The target was the jacalin-type lectin domain-containing protein of Zingiber officinale.

Target sequence: MDLLVNLIPSFSLISFSLSRSSSSVVSSVYIRRKWGVTPARNNLSSPLLGLFNPRSACTLKVGPWGGSGDTSFDIIGQPTSQITKILVKTGAVVDSLVISYVVDWEVQSYRAGGTGGVETHEFELGRGEYINKIFGSISDYNGETCISQLGFKTNLGKQHGPFGKGCGKEFSVPVVNGRIVGLFGQYTNYINAIGVSALLLSSLN

Starting nanobody, numbered sequentially along the chain: QLQLVESGGGLVQAGGSMRLSCAASRNIISFDMGWHRQAPGKQRELVAKIEGSKTSYADSVKGRFTISRDNTKNTVYLQMNSLKVEDTAVYYCAAGDKRIRFFYWGQGTQVTVSS

Structure prediction before any mutation:
């Protein structure tokens, strides 16, 4: 999987104007602050929505973080995706993920990773709840550079994990004013690399 | 956020009928609406949806279930006839907002069909 587009916004209307984390989201999610539309619309809280093609919502791929693996995965590639449950198997590192999600009204499930892992960690997302941050660490294990810990934070302030026992180089991927709608990366015997697909939930959507 | 509250579930004998209701916390005219169900130990599955005036059903319920909506009452219904034991599940109301790419779910209502 080539990640060359993780910095370039695919929206024709996107500009770089305002973000709470503009320096940290240059490669992930960037919220554009745009000149306002005319005030005659009376819905001034979302002045850019009238100029926006409603079908041009953008997902941005950010990452991946980690090493290289033999198999690429890209669990969700559509803006309508919504993660509903995550299962993580771990031992010394993160062995595998099972992601449950909804795409176009259909519930789907996808498994990435190897067959190991002595611990299973599982959580469901509630009503109105979505993931807006992943975080973790990267280390070498059994000749592979892989994700040694993986955790998730939601818009409701809940934190899941970090799962896994490793330590190493830490990473953190907050999605400001957006949600994580997919995960991608690589695996061989373990999850070697992970990145996110993010959808903007700002006034532009 | 849109909140959805299901009602009408309960115990019913096989061959019987039941009507589920889903009350929305605000106007639903711009939403596509649907029902999913989840039997114990199984993945949640789509049962029926209504997108504008179009209705669609899972094969397992076609001819037995009918989805409808009343936009003036912000309510969606699922009429379930000729119920079978395999229809036993928690039934969830769902609303799809294509503008923000997000589904809203209710808390679910239990339907139990006894033989």
């Amino acid at each position: 999987m080539d990640l060359l587009v993780n910095l370039i916004p695919s929206f024709s209307l996107i500009s770089f104007s305002l973000s709470r984390s503009s320096s940290s989201v240059v490669s992930s999610v960037y919220i554009r602050r745009k000149w306002g539309v005319t005030p005659a619309r009376n819905n001034l809280s979302s002045p850019l929505l009238g100029l926006f093609n409603p079908r041009s919502a953008c997902t941005l791929k950010v990452g991946p973080w980690g090493g290289s693996g033999d198999t690429s995965f890209d669990i969700i590639g559509q803006p309508t995706s919504q993660i509903t449950k995550i299962l993580v198997k771990t031992g010394a590192v993160v062995d595998s993920l099972v992601i449950s999600y909804v795409v176009d009204w259909e519930v789907q499930s996808y498994r990435a990773g190897g067959t190991g892992g002595v611990e299973t960690h599982e959580f469901e997302l509630g009503r109105g709840e979505y993931i807006n941050k992943i975080f973790g660490s990267i280390s070498d294990y059994n000749g592979e550079t892989c994700i040694s810990q993986l955790g998730f934070k939601t818009n409701l302030g809940k934190q899941h994990g970090p799962f896994g026992k490793g330590c190493g180089k830490e990473f953190s991927v907050p999605v400001v004013n957006g949600r994580i709608v997919g995960l991608f990366g690589q695996y061989t015997n373990y999850i070697n690399a992970i990145g996110v697909s993010a959808l903007l939930l700002s006034s532009l959507n | 956020q849109l909140q959805l509250v299901e009602s009408g579930g309960g115990l019913v004998q096989a061959g019987g009928s039941m009507r589920l209701s889903c009350a929305a916390s605000r106007n639903i005219i711009s939403f596509d609406m649907g029902w999913h169900r989840q039997a114990p130990g199984k993945q949640r599955e789509l049962v029926a949806k209504i997108e504008g005036s179009k209705t669609s059903y899972a094969d397992s319920v076609k001819g037995r279930f009918t989805i409808s909506r009343d936009n003036t009452k912000n309510t969606v219904y699922l009429q379930m006839n000729s119920l079978k034991v395999e229809d036993t599940a928690v039934y969830y109301c769902a609303a799809g907002d294509k503008r923000i790419r997000f589904f809203y779910w209710g808390q679910g209502t239990q339907v139990t069909v006894s033989s």

All structures and binding effects described here were computed, not measured in a laboratory.

## Design 1

In the binder's CDR3, Ile100 to Phe was combined with Phe103 to His. Ile100 had grazed target Arg179, while Phe103 had packed against target Val102 and Trp105 and made a backbone hydrogen bond to Gln82. Relative to the starting design, predicted binding deteriorated. No reliable pose emerged; histidine may have been too polar for the Val102 and Trp105 surface.

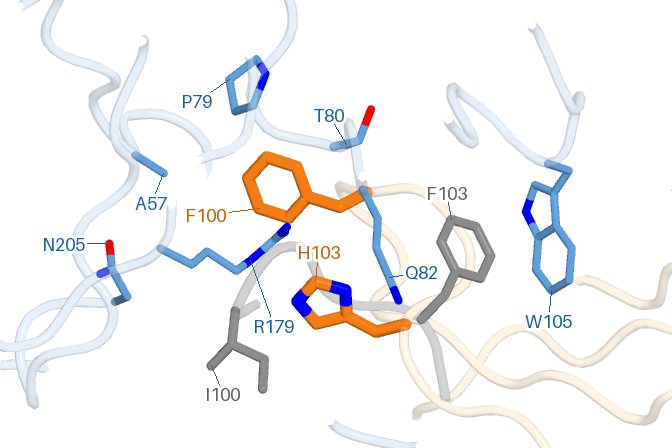
Phe103 to His and Ile100 to Phe overlaid on the earlier pose (old side chains gray, new orange), with target Gln82, Trp105 and Arg179 in blue. In every panel, a dashed line is a polar contact in that particular model; the description keeps to bonds found in a majority of the models.

## Design 2

Glu51 to Ala and Phe102 to Pro replaced a CDR2 residue that brushed target Trp105 and a CDR3 ring lying against target Gln82, Gly128, Tyr130 and Arg179. Modelled engagement was reduced. Placement was uncertain, but proline plausibly removed aromatic packing and constrained the loop.

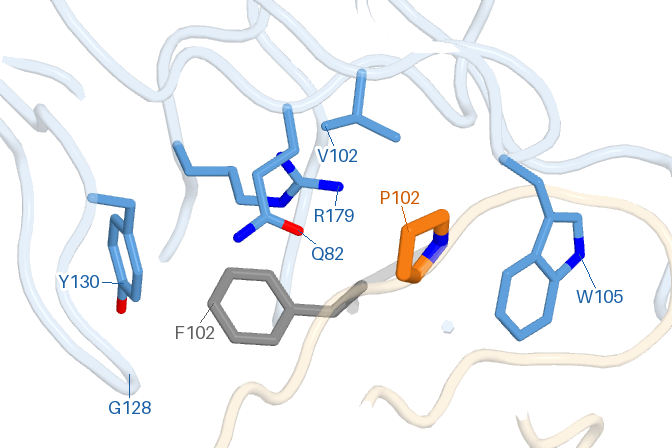
Phe102 to Pro overlaid on the earlier pose, with target Gln82, Gly128, Tyr130 and Arg179.

## Design 3

Asp32 to Leu accompanied Arg101 to Ile. In CDR1, Asp32 had contacted target Trp105; in CDR3, Arg101 had rested on target Pro79, Thr80 and Leu199, its backbone hydrogen-bonded to Arg179. The pair was predicted to weaken binding. Without a dependable pose, the contacts offered no explanation.

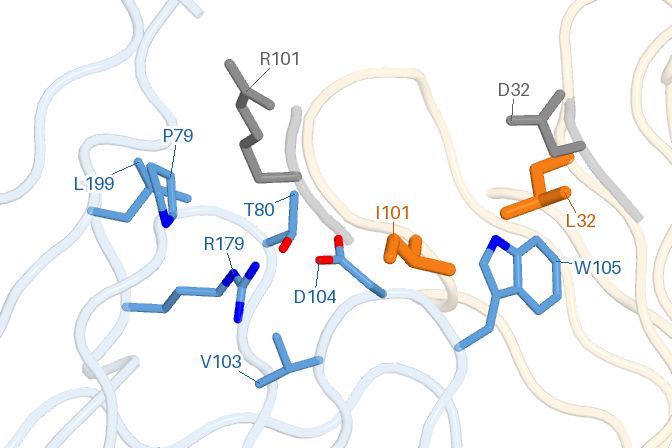
Arg101 to Ile and Asp32 to Leu overlaid on the earlier pose, with target Pro79, Thr80 and Trp105.

## Design 4

Gly34 to Val altered a CDR1 position skimming target Trp105, and Phe103 to Gln removed the ring against target Val102 and Trp105. Computed engagement waned. No binding mode was established; lost aromatic packing or crowding by valine could have contributed.

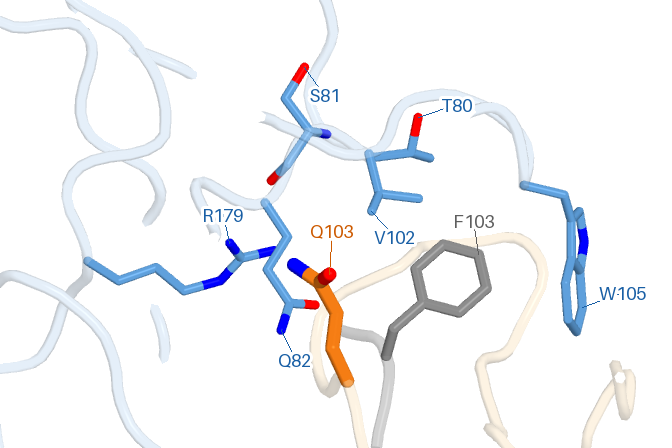
Phe103 to Gln overlaid on the earlier pose, with target Gln82, Val102 and Trp105.

## Design 5

Lys49 to Leu, in CDR2, was paired with Arg101 to Tyr. The lysine had flanked target Trp105, and the arginine target Pro79, Thr80 and Leu199. The modelled complex seemed more loosely bound. Its geometry was uncertain, though shorter, branched leucine may have covered the tryptophan less well.

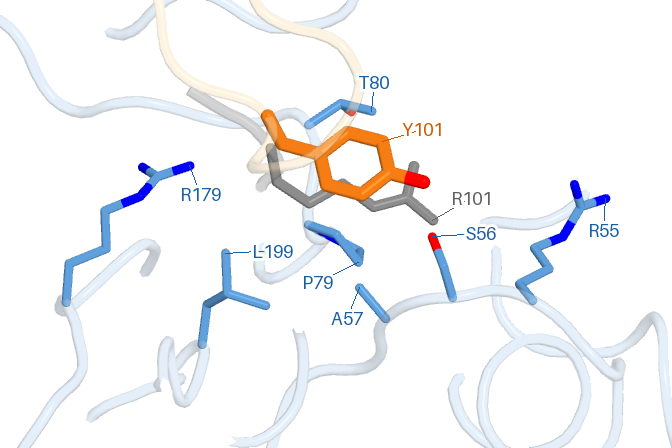
Arg101 to Tyr, with target Pro79, Thr80, Arg179 and Leu199.

## Design 6

Asp32 to Glu lengthened a side chain touching target Trp105, while Phe102 to Ile replaced the ring beside target Tyr130 and Arg179. The prediction indicated an affinity loss. No trustworthy pose resulted; branched isoleucine was perhaps a poor substitute for a flat ring.

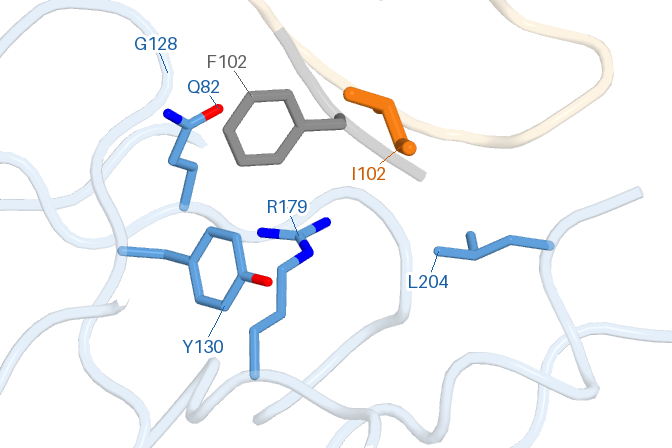
Phe102 to Ile, with target Gln82, Gly128, Tyr130 and Arg179.

## Design 7

Glu51 to Ile changed a marginal neighbour of target Trp105, and Phe102 to Ser shortened the residue contacting target Gln82, Gly128, Tyr130 and Arg179. Predicted binding fell below the current lead's. The binder could not be placed reliably; small, polar serine probably left that patch uncovered.

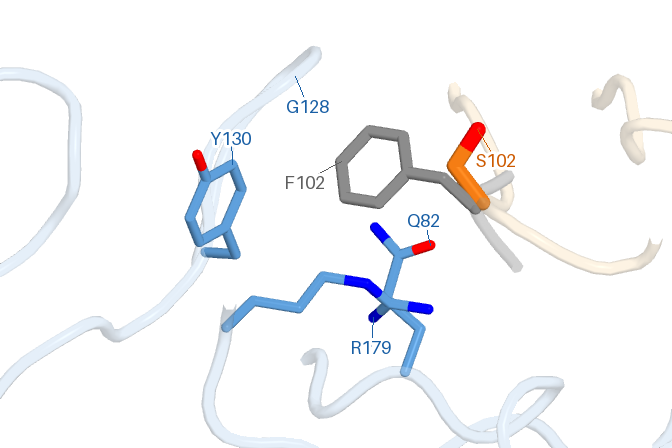
Phe102 to Ser, with target Gln82, Gly128, Tyr130 and Arg179.

## Design 8

Gly34 to Lys was joined by Arg99 to Tyr in CDR3. The original residues had only grazed target Trp105 and Asn205, respectively. The computed effect was reduced engagement. The pose was unresolved, and position 34 may have lacked room for a side chain.

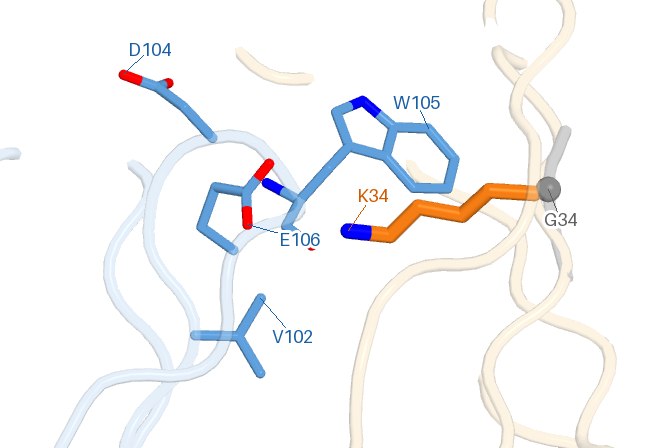
Gly34 to Lys overlaid on the earlier pose, with target Asp104, Trp105 and Glu106.

## Design 9

Lys49 to Ala and Glu51 to Tyr changed CDR2, where the lysine had packed against target Trp105 and the glutamate had brushed it. Weaker binding was predicted. No convincing pose emerged; as in design 5, losing lysine's long aliphatic chain may have exposed the tryptophan.

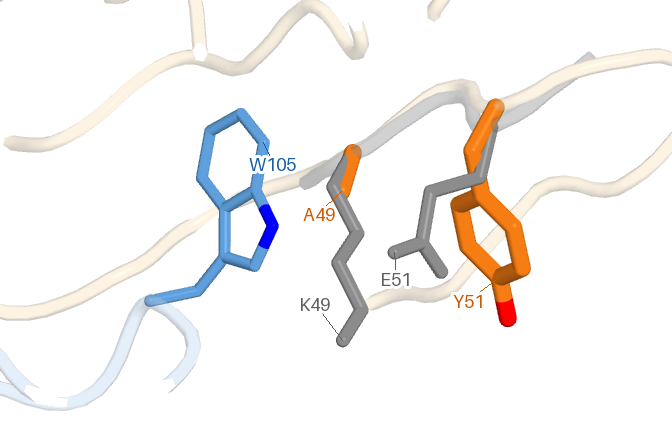
Glu51 to Tyr and Lys49 to Ala overlaid on the earlier pose, with target Trp105.

## Design 10

Arg101 to Leu was combined with Phe103 to Tyr. Arg101 had lain against target Pro79, Thr80 and Leu199, and Phe103 against target Val102 and Trp105. Predicted engagement intensified, and this design became the current lead, carrying both mutations forward.

Both positions kept their packing and their backbone hydrogen bonds to target Arg179 and Gln82. Leu101 also reached target Leu204, while Tyr103 added packing against target Gln82 and a hydrogen bond to the backbone of target Trp105. Binder Gln3 gained contact with target Arg127. Leucine plausibly suited its largely nonpolar surroundings, and tyrosine supplied a hydroxyl without sacrificing the ring, although neither contribution was isolated.

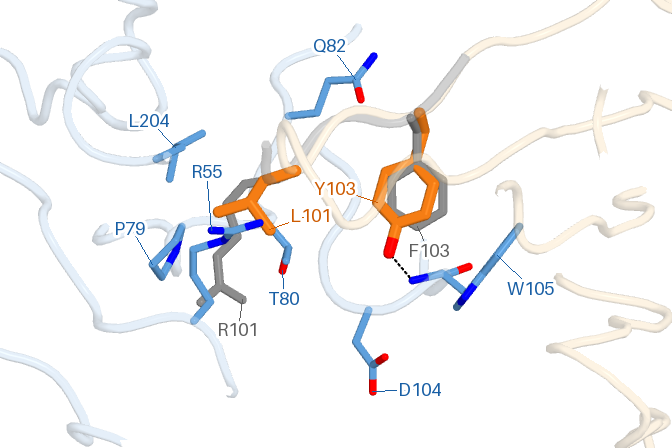
Arg101 to Leu and Phe103 to Tyr, with target Pro79, Gln82, Trp105 and Leu204.

## Design 11

Arg99 to Glu and Ile100 to Glu replaced residues that lightly touched target Leu204, with Ile100 also grazing Arg179. The modelled complex seemed more loosely bound than the current lead. Its arrangement was uncertain; adjacent negative charges may have disturbed CDR3.

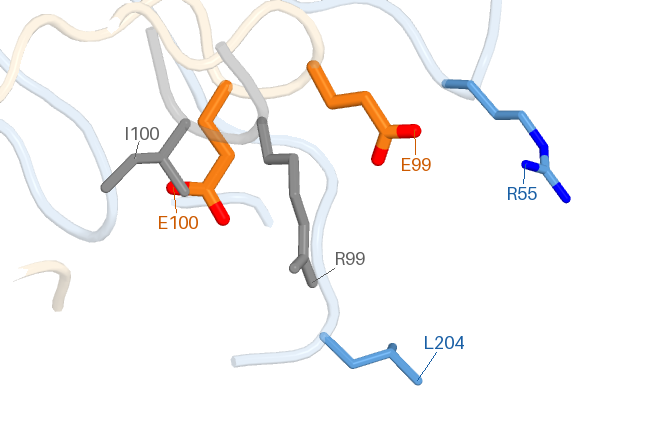
Ile100 to Glu and Arg99 to Glu, with target Arg55 and Leu204.

## Design 12

Phe102 to Leu and Tyr103 to Arg replaced neighbouring rings, the first against target Gln82, Gly128, Tyr130 and Arg179, the second against target Gln82, Val102 and Trp105. The prediction signalled a large affinity loss. No reliable pose remained, suggesting that the two rings together anchored the loop.

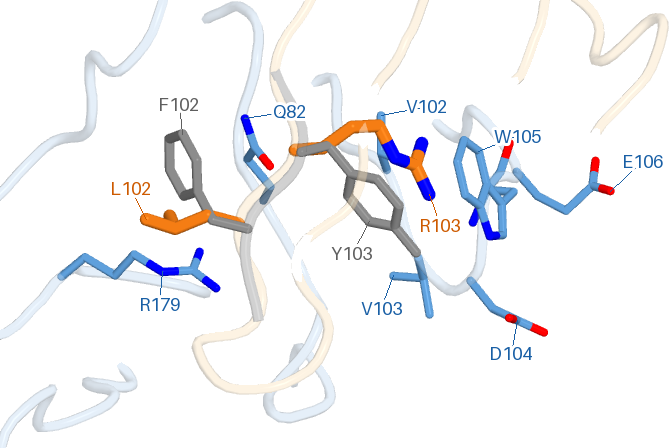
Tyr103 to Arg and Phe102 to Leu overlaid on the earlier pose, with target Gln82, Val102, Trp105 and Arg179.

## Design 13

Ser53 to Asp, in CDR2, accompanied Arg99 to Glu. Ser53 had made no steady contact, and Arg99 had brushed target Leu204. Relative to the current lead, predicted binding deteriorated. The pose was undetermined, and these sparse contacts did not explain the loss.

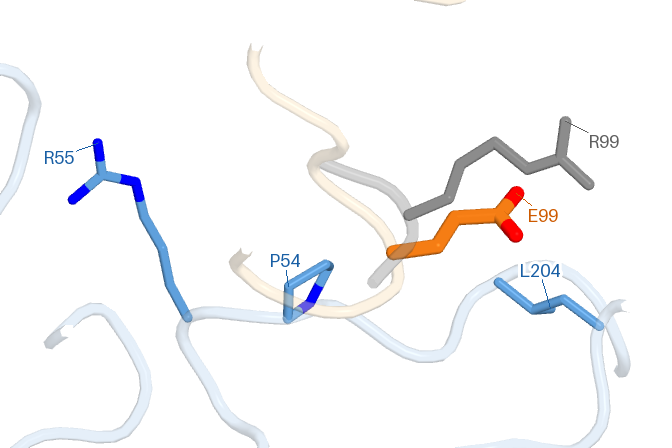
Arg99 to Glu, with target Pro54, Arg55 and Leu204.

## Design 14

Asp32 to Leu was paired with Ile100 to Met. Asp32 had rested against target Trp105, and Ile100 had skimmed target Arg179 and Leu204. Modelled engagement was greatly reduced. No dependable placement showed why, although every design that replaced Asp32 fared worse, hinting that its short polar side chain mattered.

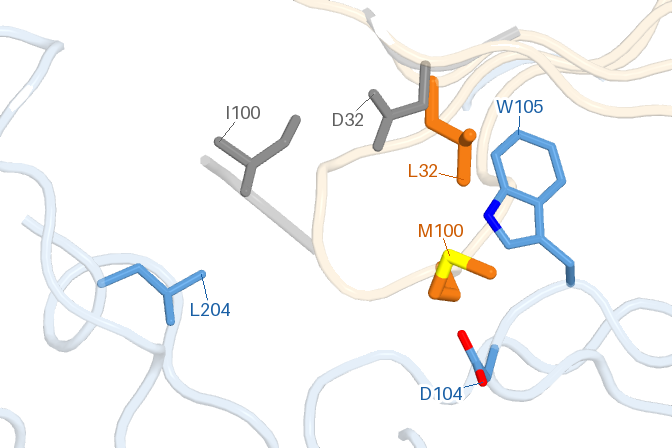
Ile100 to Met and Asp32 to Leu overlaid on the earlier pose, with target Asp104, Trp105 and Leu204.

## Design 15

Met33 to Leu in CDR1 and Gly96 to Tyr in CDR3 changed two residues that had scarcely reached target Trp105. The modelled complex seemed far more tightly bound, and both mutations were retained in the current lead.

Tyr96 packed against target Trp105, whereas Leu33 still only grazed it; binder Leu101 lost its packing against target Thr80. The added ring probably filled space beside the tryptophan, but a structural contribution from Leu33 could not be excluded.

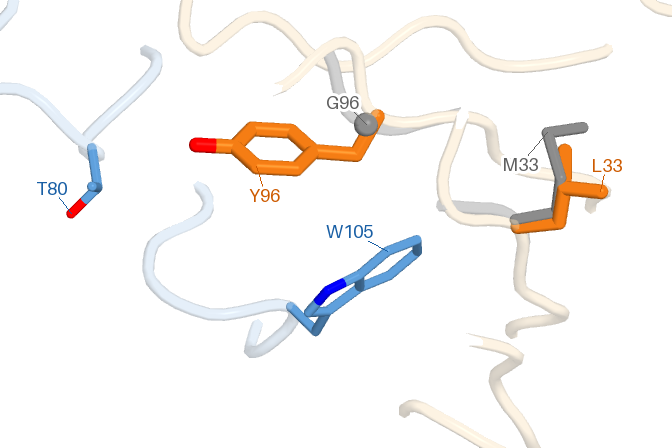
Gly96 to Tyr and Met33 to Leu, with target Thr80 and Trp105.

## Design 16

Tyr96 to Leu was combined with Leu101 to Trp. Tyr96 had contacted target Trp105, and Leu101 target Pro79 and Leu204. The prediction pointed to a large affinity loss.

Leu96 still touched target Trp105. Trp101 retained target Pro79 and the backbone bond to Arg179, but exchanged Leu204 for Thr80. Binder Ile100 gained target Leu201, yet binder Glu51 approached the like-charged target Asp104, and framework Gln3, Arg44 and Trp105 lost their packing against target Arg127, Val107 and Val102, respectively. The altered side-chain sizes may have shifted the whole binder.

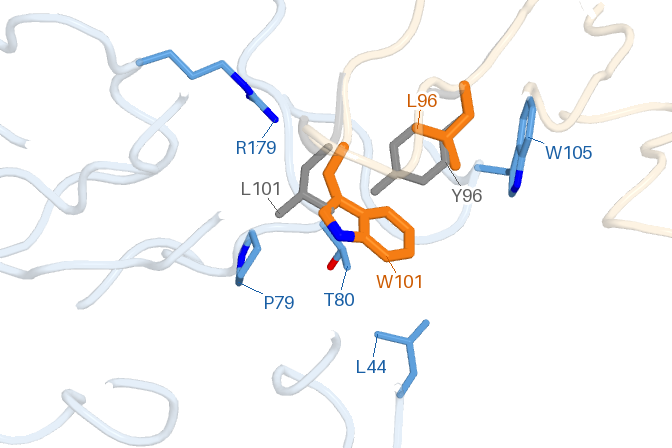
Leu101 to Trp and Tyr96 to Leu, with the earlier binder overlaid on the new pose and target Pro79, Thr80, Trp105 and Arg179.

## Final design and target preferences

Design 15 was the best overall, with a confidently modelled interface and far better predicted binding than the start. It carried Met33 to Leu, Gly96 to Tyr, Arg101 to Leu and Phe103 to Tyr.

Final sequence: QLQLVESGGGLVQAGGSMRLSCAASRNIISFDLGWHRQAPGKQRELVAKIEGSKTSYADSVKGRFTISRDNTKNTVYLQMNSLKVEDTAVYYCAAYDKRILFYYWGQGTQVTVSS

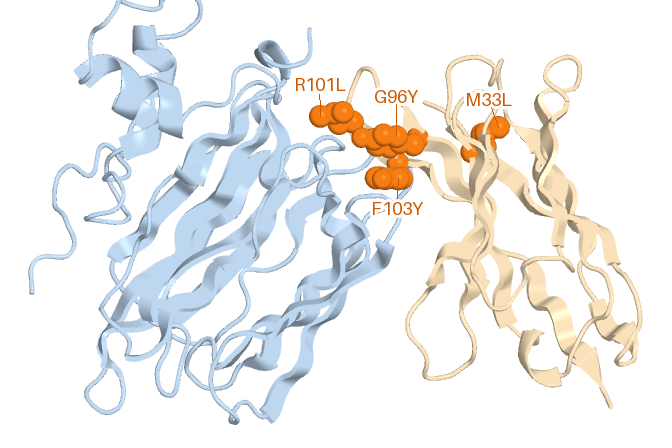
The final complex, with the target pale blue, the binder pale orange and side chains differing from the start as orange spheres.

Because mutations came in pairs, preferences at single positions remained inferences. The predictions favored surrounding target Trp105 with binder Asp32, Lys49, Glu51, Tyr96 and Tyr103, supported by framework His36 and Leu46. In CDR3, they favored a medium-sized nonpolar side chain such as leucine at 101, against target Pro79 and Leu204; phenylalanine at 102, against target Gln82, Gly128, Tyr130 and Arg179; and tyrosine at 103, combining aromatic packing with a hydrogen bond. Backbone hydrogen bonds from binder positions 100 and 101 to target Arg179, and from 103 to target Gln82, appeared to secure this loop.

The predictions disfavored designs that removed the binder's rings at 96, 102 or 103, replaced Asp32 or Lys49, enlarged Gly34, put a bulky aromatic at 101, or added negative charge at 99 and 100.